Substitutions in a minibinder against mouse histone H1.9

The target was the H15 domain of histone H1.9 from Mus musculus, the globular domain of a linker histone.

Target sequence: RKPTMSYVILKTLADKRVHNCVSLATLKKAVSITGYNMTHNTWRFKRVLQNLLDKGMIMHVTCCKGASGSLCLCK

Starting minibinder, 91 residues: MIRIKLYIDDNHSVEAVYDESLSKEANAKRMLKRVREALRKYGKDELLEIAEEISENIEKYLKDDIFDVFEDLTEIAEDMGYNTGLDVEEN

Computed backbone of the complex, before any changes:
Amino acid sequence: RKPTMSYVILKTLADKRVHNCVSLATLKKAVSITGYNMTHNTWRFKRVLQNLLDKGMIMHVTCCKGASGSLCLCK
Amino acid sequence: MIRIKLYIDDNHSVEAVYDESLSKEANAKRMLKRVREALRKYGKDELLEIAEEISENIEKYLKDDIFDVFEDLTEIAEDMGYNTGLDVEEN
């Protein structure tokens, strides 16, 4: 059984050190490797990210105003 | 216009357009009916049982919005080993 998208996103961010921002492409790939078809789950991936941002569990680091973005764990 | 697309496997999907004249519950039940019809058509009996349980107990699954229902369906299905997906388009 595969883990939830939110778990994969949070674990990927935790496995990188706080100083190493993780791109959206890297997170998307990590979710895809788990077994999710990302062409069928693009909206769902964005919704999961937005929920984590709204909960204050992750934050934008360098790209909160731009097209490409990096995310990190809040702490 | 909100269009909801649920993939029941890598090759088949079900679409519905959200009808703003109907309640969230009515919209969810309407789409679940179409989902159940597709699941029956493609012989996905285990997923059909889940979709039927959700439809009969919709108040348990309809939390903040209609998307919660289908997110839960995809998560349950994927926990059972099925590949599903959920896409939403707004225009």
């Amino acid at each position: 059984r595969k883990p939830t998208m939110s778990y994969v996103i949070l674990k990927t961010l935790a496995d990188k050190r706080v100083h190493n921002c993780v791109s959206l492409a890297t997170l998307k790939k990590a979710v895809s490797i788990t077994g999710y078809n990302m062409t069928h789950n693009t909206w769902r991936f964005k919704r999961v990210l937005q929920n984590l941002l709204d909960k204050g569990m992750i934050m934008h680091v360098t790209c909160c105003k731009g097209a490409s973005g990096s995310l990190c764990l809040c702490k | 216009m909100i269009r909801i697309k649920l993939y029941i496997d890598d090759n088949h999907s079900v679409e519905a357009v959200y009808d703003e004249s109907l309640s969230k519950e009515a919209n969810a039940k309407r789409m679940l009916k179409r989902v159940r019809e597709a699941l029956r058509k493609y012989g996905k009996d285990e997923l059909l049982e889940i979709a039927e349980e959700i439809s009969e107990n919709i108040e348990k699954y309809l939390k903040d919005d209609i998307f919660d229902v289908f997110e839960d369906l995809t998560e349950i299905a994927e926990d059972m080993g099925y590949n599903t997906g959920l896409d939403v388009e707004e225009n």

The site was basic and partly aromatic, with target N41, W43, R44 and R47 on a helix and R1, K2, Y36 and H40 in loops. The binder met it mainly through its acidic third helix and its third strand. All complexes were modeled, so the structures and the binding outcomes drawn from them were predictions rather than measurements. Each candidate was made from, and compared with, the best design so far, called the template. Substitutions always refer to binder residues.

1. Y7→L + T74→K. Binder Y7, on the first strand, had rested against target H40, and T74, on the third helix, had hydrogen-bonded to target R44. The pair was expected to hurt binding severely, and the starting design remained the template. No reliable binding arrangement emerged. A lysine beside R44 may have been repelled, although the loss of the tyrosine ring could also have mattered.

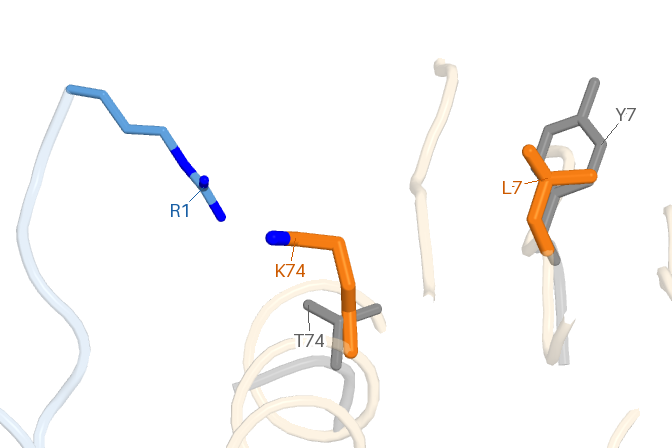
Y7→L + T74→K with target R1, the old binder laid onto the new pose, showing old side chains in gray, new ones in orange and target residues in blue. Only one of the repeated predictions is pictured each time, with dashes for its possible hydrogen bonds; some don't hold up in repeat predictions, and the text doesn't count them.

2. E75→D + D87→N. Binder E75, on the third helix, had only grazed target R44, as had D87, on the third strand, target T39, H40 and W43. These substitutions were expected to help, and the candidate became the template. D75 formed a salt bridge with R44, while N87 hydrogen-bonded to the target backbone at T39, H40, T42 and W43. The shorter acid probably met the arginine better, and an amide can donate hydrogen bonds to backbone carbonyls, which a carboxylate cannot. Either change could have supplied the gain.

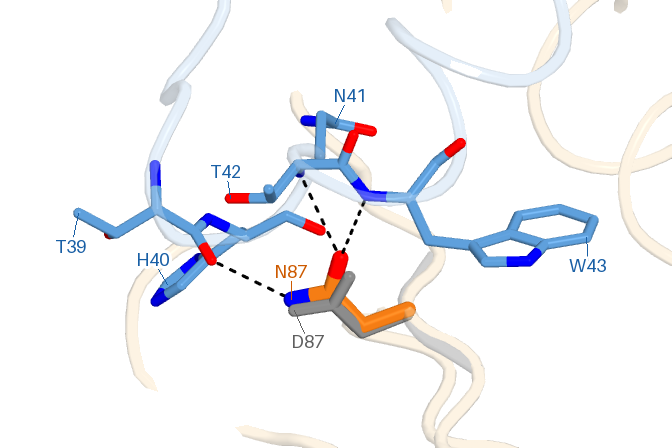
D87→N beside target T39, H40, N41, T42 and W43.

3. F67→M + G81→D. Binder F67, on the third helix, had lain against target W43 and R47, while loop residue G81 had no lasting contact. The changes were expected to hurt badly and were dropped. The binder could not be placed with confidence. Methionine may have been a poor replacement for a flat ring, or the loop may have needed glycine's flexibility.

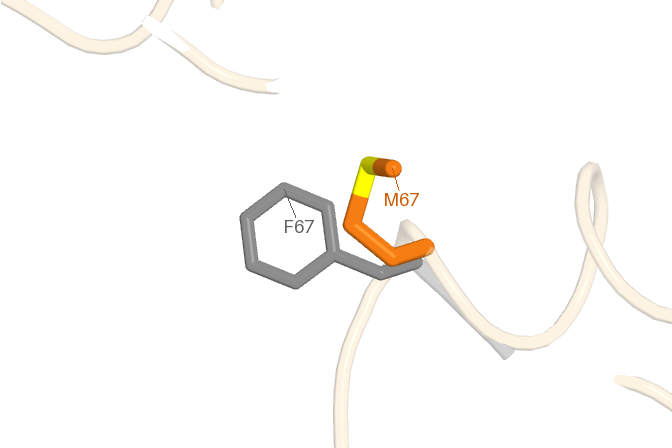
F67→M, with the old binder superimposed on the new pose and no target residue near enough to draw.

4. E78→Q + G81→W. Binder E78, on the third helix, had touched target K2 and Y36 and formed a salt bridge with R44; G81 had no regular partner. This candidate was expected to hurt greatly, so the template stood. Its position on the target was uncertain. Neutralizing the acid was a plausible cause, but, as in candidate 3, the loop glycine had also been replaced.

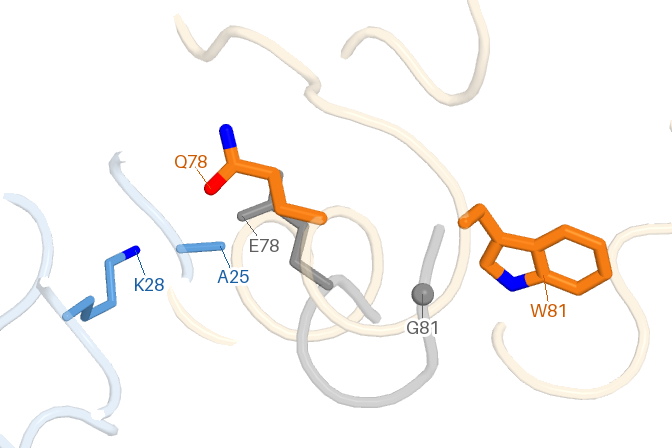
E78→Q + G81→W with target A25 and K28, the old binder overlaid on the new pose.

5. D65→E + N87→M. Binder loop residue D65 had formed a salt bridge with target R47, and N87 had bonded to the target backbone. Expected to hurt, the pair was not kept. E65 preserved the bridge, whereas M87 merely leaned on target H40, N41 and T42. The missing amide hydrogen bonds seemed the likelier cost, which a new bridge from binder E78 to target K2 did not offset.

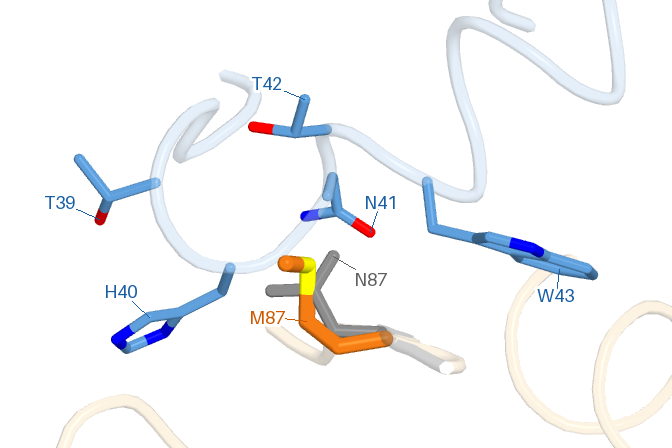
N87→M next to target residues T39 through W43.

6. T74→E + N87→L. Binder T74 had hydrogen-bonded to target R44, and N87 to the backbone just before it. The combination was expected to hurt severely and was discarded. No dependable complex was obtained. Leucine resembles asparagine in size but has no hydrogen-bonding side chain, which may explain part of the loss.

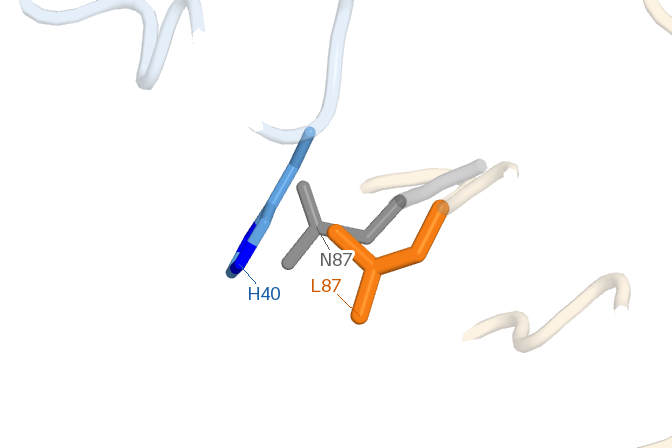
N87→L with target H40, the old binder laid onto the new pose.

7. T74→E + N87→D. The same binder contacts, with target R44 and the nearby backbone, were involved, with position 87 returning to its starting residue. This too was expected to hurt greatly, leaving the template unchanged. Again the binder had no trustworthy placement. The shared T74→E suggested that an acid did not suit this position despite the adjacent arginine, though both candidates also lacked N87.

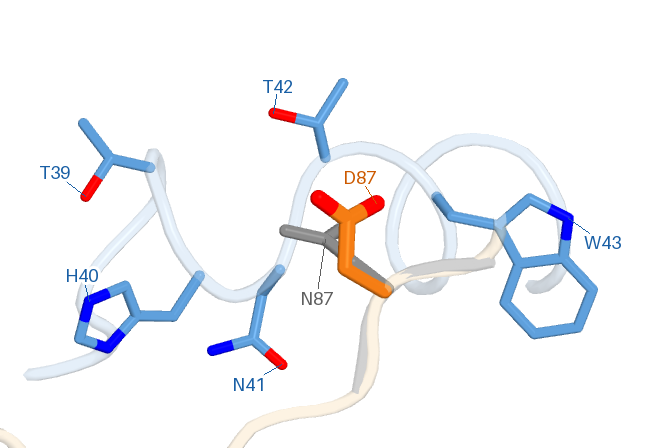
N87→D alongside target T39, H40, N41, T42 and W43.

8. D65→Q + M80→W. Binder D65 had paired with target R47, and M80, on the third helix, had brushed target R1. The substitutions were expected to hurt and were set aside. Q65 held R47 through a hydrogen bond in place of the salt bridge, W80 found no stable contact, and binder N87 lost its bond to target H40. Giving up the charge pair probably contributed.

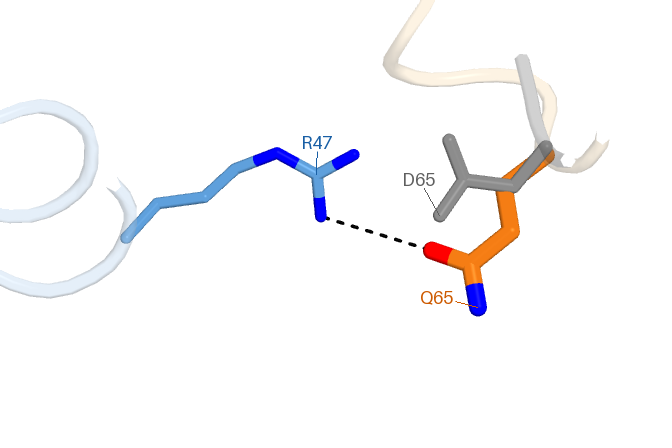
D65→Q near target R47.

9. T74→F + L86→F. Binder T74 had bonded to target R44. L86, on the third strand, had touched target W43 and hydrogen-bonded through its backbone to H40 and N41. The pair was expected to make little difference, and the template was retained. F86 kept those contacts and also reached target R44 and R47, but F74 hardly met R44. That arginine switched its salt bridge from binder D75 to E71, and D75 paired with target R1. Gains and losses may have canceled.

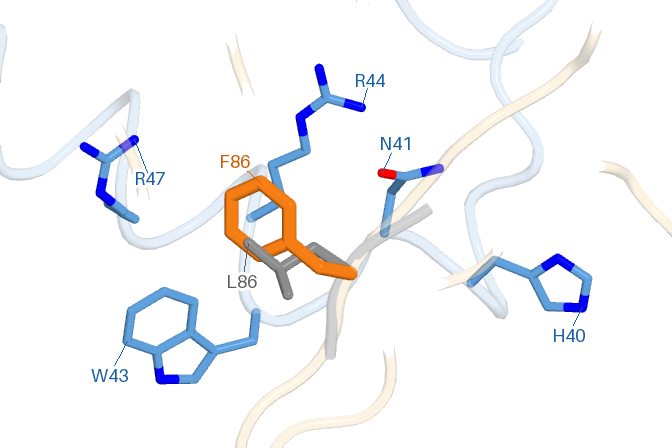
L86→F among target H40, N41, W43, R44 and R47.

10. E78→D + D79→E. Binder E78 had contacted target K2, Y36 and R44, while its helix neighbor D79 only skimmed target R1 in this template. The swap was expected to help and was carried forward. D78 kept the earlier contacts and added both a salt bridge and a backbone-to-backbone hydrogen bond with K2. E79 settled against target T4, and the backbone of binder Y82 bonded to K2. With net charge unchanged, the gain probably came from a closer fit to the target's N-terminal segment.

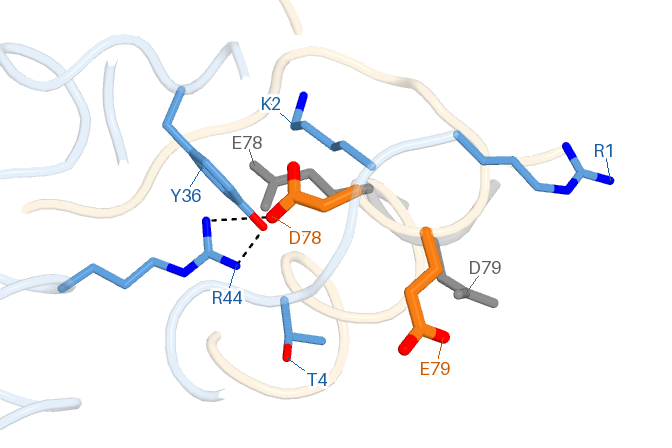
E78→D + D79→E with target R1, K2, T4, Y36 and R44.

11. N87→T + V88→Y. Binder N87 had bonded to the target backbone, and both strand residues had rested on target W43. The candidate was expected to hurt badly and was rejected. Its docking was unresolved. Threonine may have failed to reproduce the amide's bonds, or tyrosine may have crowded W43.

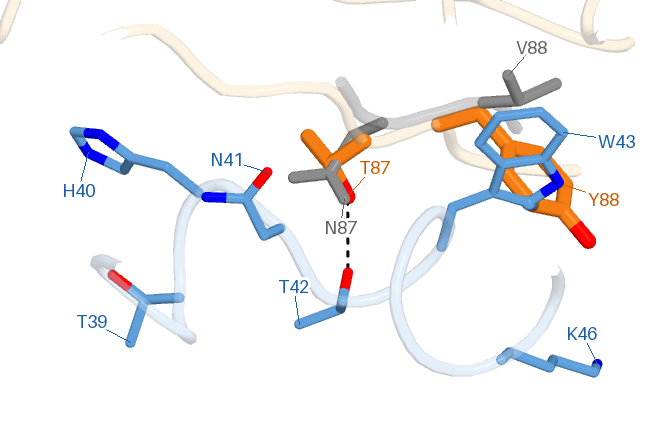
N87→T + V88→Y beside target T39 through W43 and K46.

12. E79→K + N87→D. Binder E79 had lain against target T4, and N87 had engaged the target backbone and W43. Together these were expected to hurt, and neither was adopted. K79 made only glancing contact with target R1, K2 and T4, as did D87 with H40 and W43. Repulsion from the basic N-terminus and loss of the amide were both plausible causes.

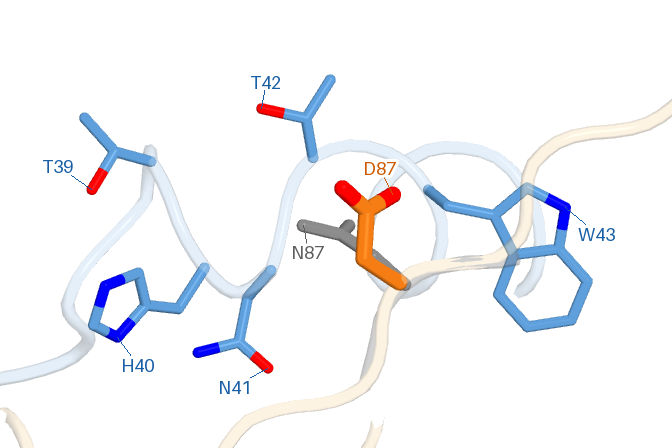
N87→D facing the target stretch from T39 to W43.

13. T74→F + T84→A. Binder T74 had hydrogen-bonded to target R44, and the backbone of loop residue T84 to target N41. These changes were expected to hurt severely, so the template stayed. No credible bound arrangement was found. Alanine retains the backbone, so the contacts did not readily explain so large a loss; threonine may have helped shape the loop.

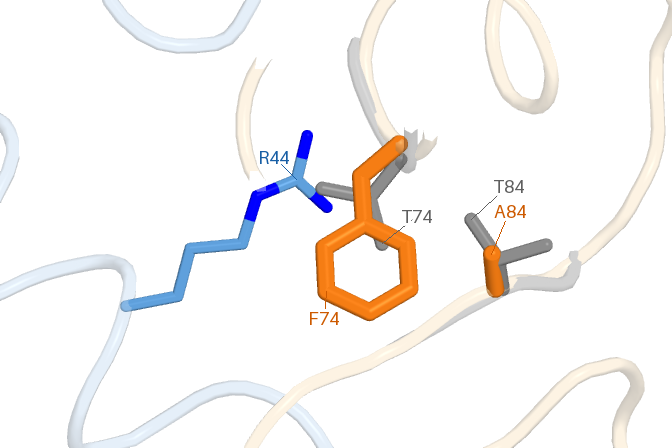
T74→F + T84→A with target R44.

14. T74→W + L86→Y. Binder T74 had bonded to target R44, while L86 had touched W43 and R44 and made backbone bonds to H40 and N41. The pair was expected to hurt and was dropped. Y86 gained a hydrogen bond to target R47 but lost the one to N41. W74 scarcely reached R44, whose bridge moved from binder D75 to E71. These rings may have been harder to accommodate than the phenylalanines of candidate 9.

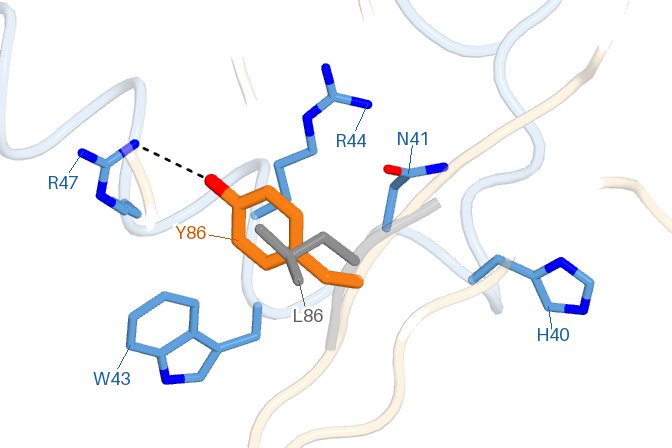
L86→Y amid target H40, N41, W43, R44 and R47.

15. H12→R + T74→F. Binder H12, on the second strand, had no persistent contact, and T74 had bonded to target R44. Expected to hurt, this candidate did not replace the template. R12 found no steady partner and F74 only grazed R44, while binder E71 left target R47 for R44. The bulky ring may have disturbed the surrounding charge pairs, though an indirect effect of R12 could not be excluded.

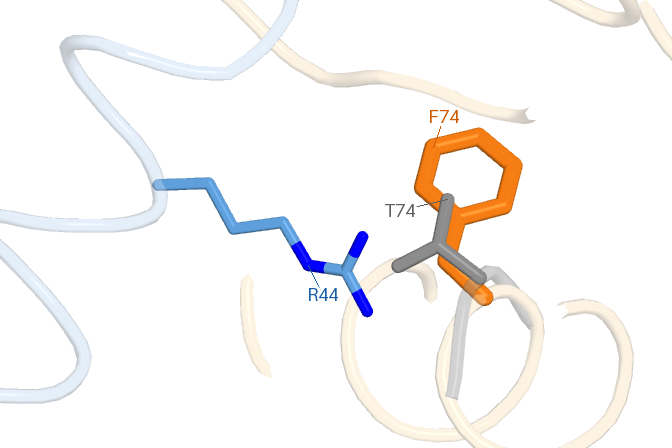
T74→F next to target R44.

16. K5→R + F67→Y. Binder K5, on the first strand, had no sustained contact, whereas F67 had sat against target W43 and R47. The substitutions were expected to help slightly, and both entered the template. Y67 kept the same partners, and R5 still had none. An aromatic ring evidently remained suitable at 67, but the contacts of these residues did not explain the small gain.

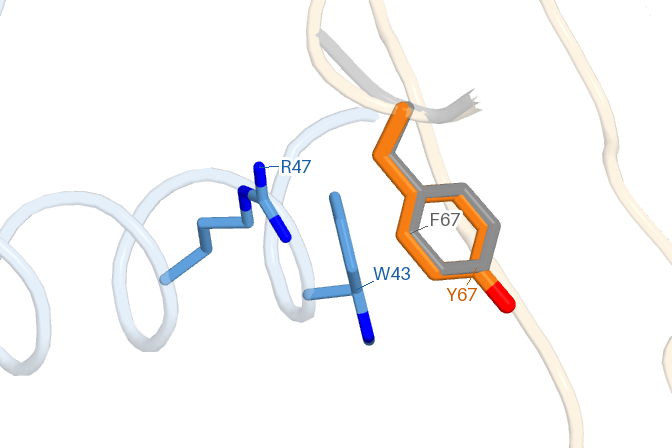
F67→Y with target W43 and R47.

17. E79→D + N87→D. Binder E79 had touched target T4 and bonded through its backbone to R1, and N87 had bonded to the target backbone. Restoring both starting residues was expected to hurt, and the template was kept. D79 formed a salt bridge with R1, but D87 only brushed target T39, H40 and W43, and binder L86 lost a backbone bond to R44. As in candidate 12, losing the amide was a likely cost.

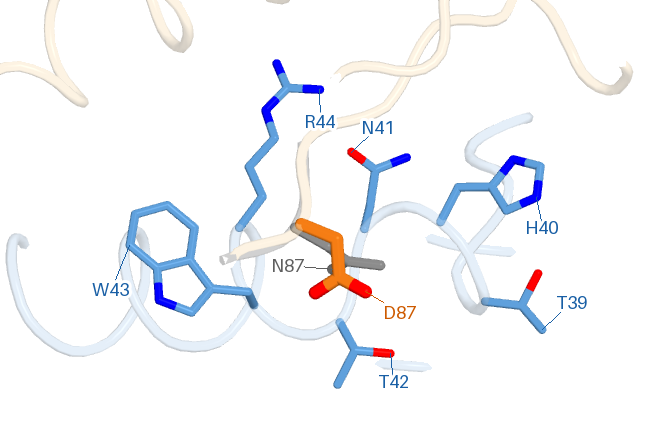
N87→D near target residues T39 through R44.

18. V17→I + T74→L. Binder V17, on the second strand, had no consistent contact, and T74 had hydrogen-bonded to target R44. The pair was expected neither to help nor to hurt appreciably and was not carried forward. L74 rested against R44, which gained a bridge to binder E71, while binder E79, L86 and N87 lost some contact. Nonpolar packing may have roughly compensated for threonine's hydrogen bond.

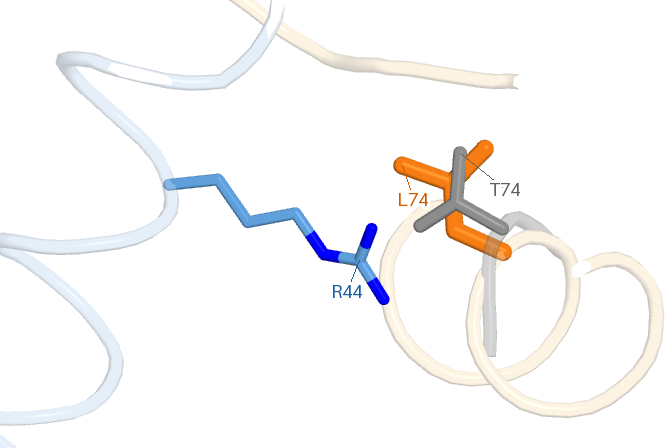
T74→L beside target R44.

Candidate 16 was the best design overall, carrying K5→R + F67→Y + E75→D + E78→D + D79→E + D87→N. It was predicted to bind far better than the starting design, with moderate confidence in the modeled interface.

Final sequence: MIRIRLYIDDNHSVEAVYDESLSKEANAKRMLKRVREALRKYGKDELLEIAEEISENIEKYLKDDIYDVFEDLTDIADEMGYNTGLNVEEN

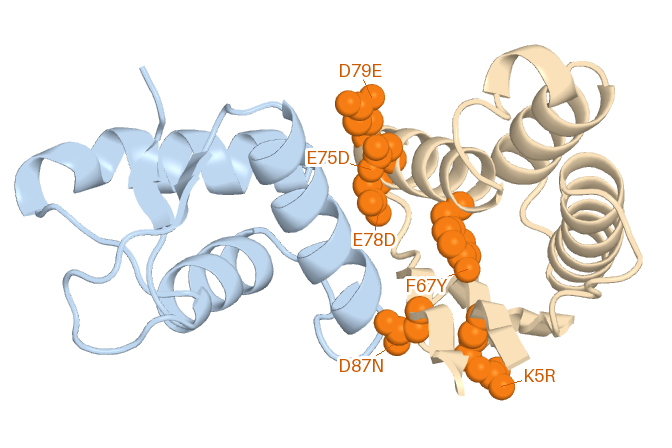
The whole final complex, with the target pale blue, the binder pale orange and side chains that differ from the start as orange spheres.

The predictions favored a binder with well-placed acids facing the target's basic residues: D65, D68 and E71 toward target R47, D75 and D78 toward R44, and D78 and E79 along the N-terminal segment. Side-chain length mattered even at constant charge. Target W43 was covered by an aromatic residue at binder position 67 and by nonpolar L86 and V88. Backbone bonds from binder T84 and L86 held the region around target H40 and N41, alongside the amide of N87; every candidate that replaced this asparagine fared worse.

The predictions argued against a charge at binder position 74, where threonine served, leucine appeared tolerable and aromatic rings brought no net gain. They also disfavored candidates that removed the acid at 65, 78 or 79, replaced G81 or T84, or enlarged V88. Because substitutions always came in pairs, these preferences for individual positions remained inferences.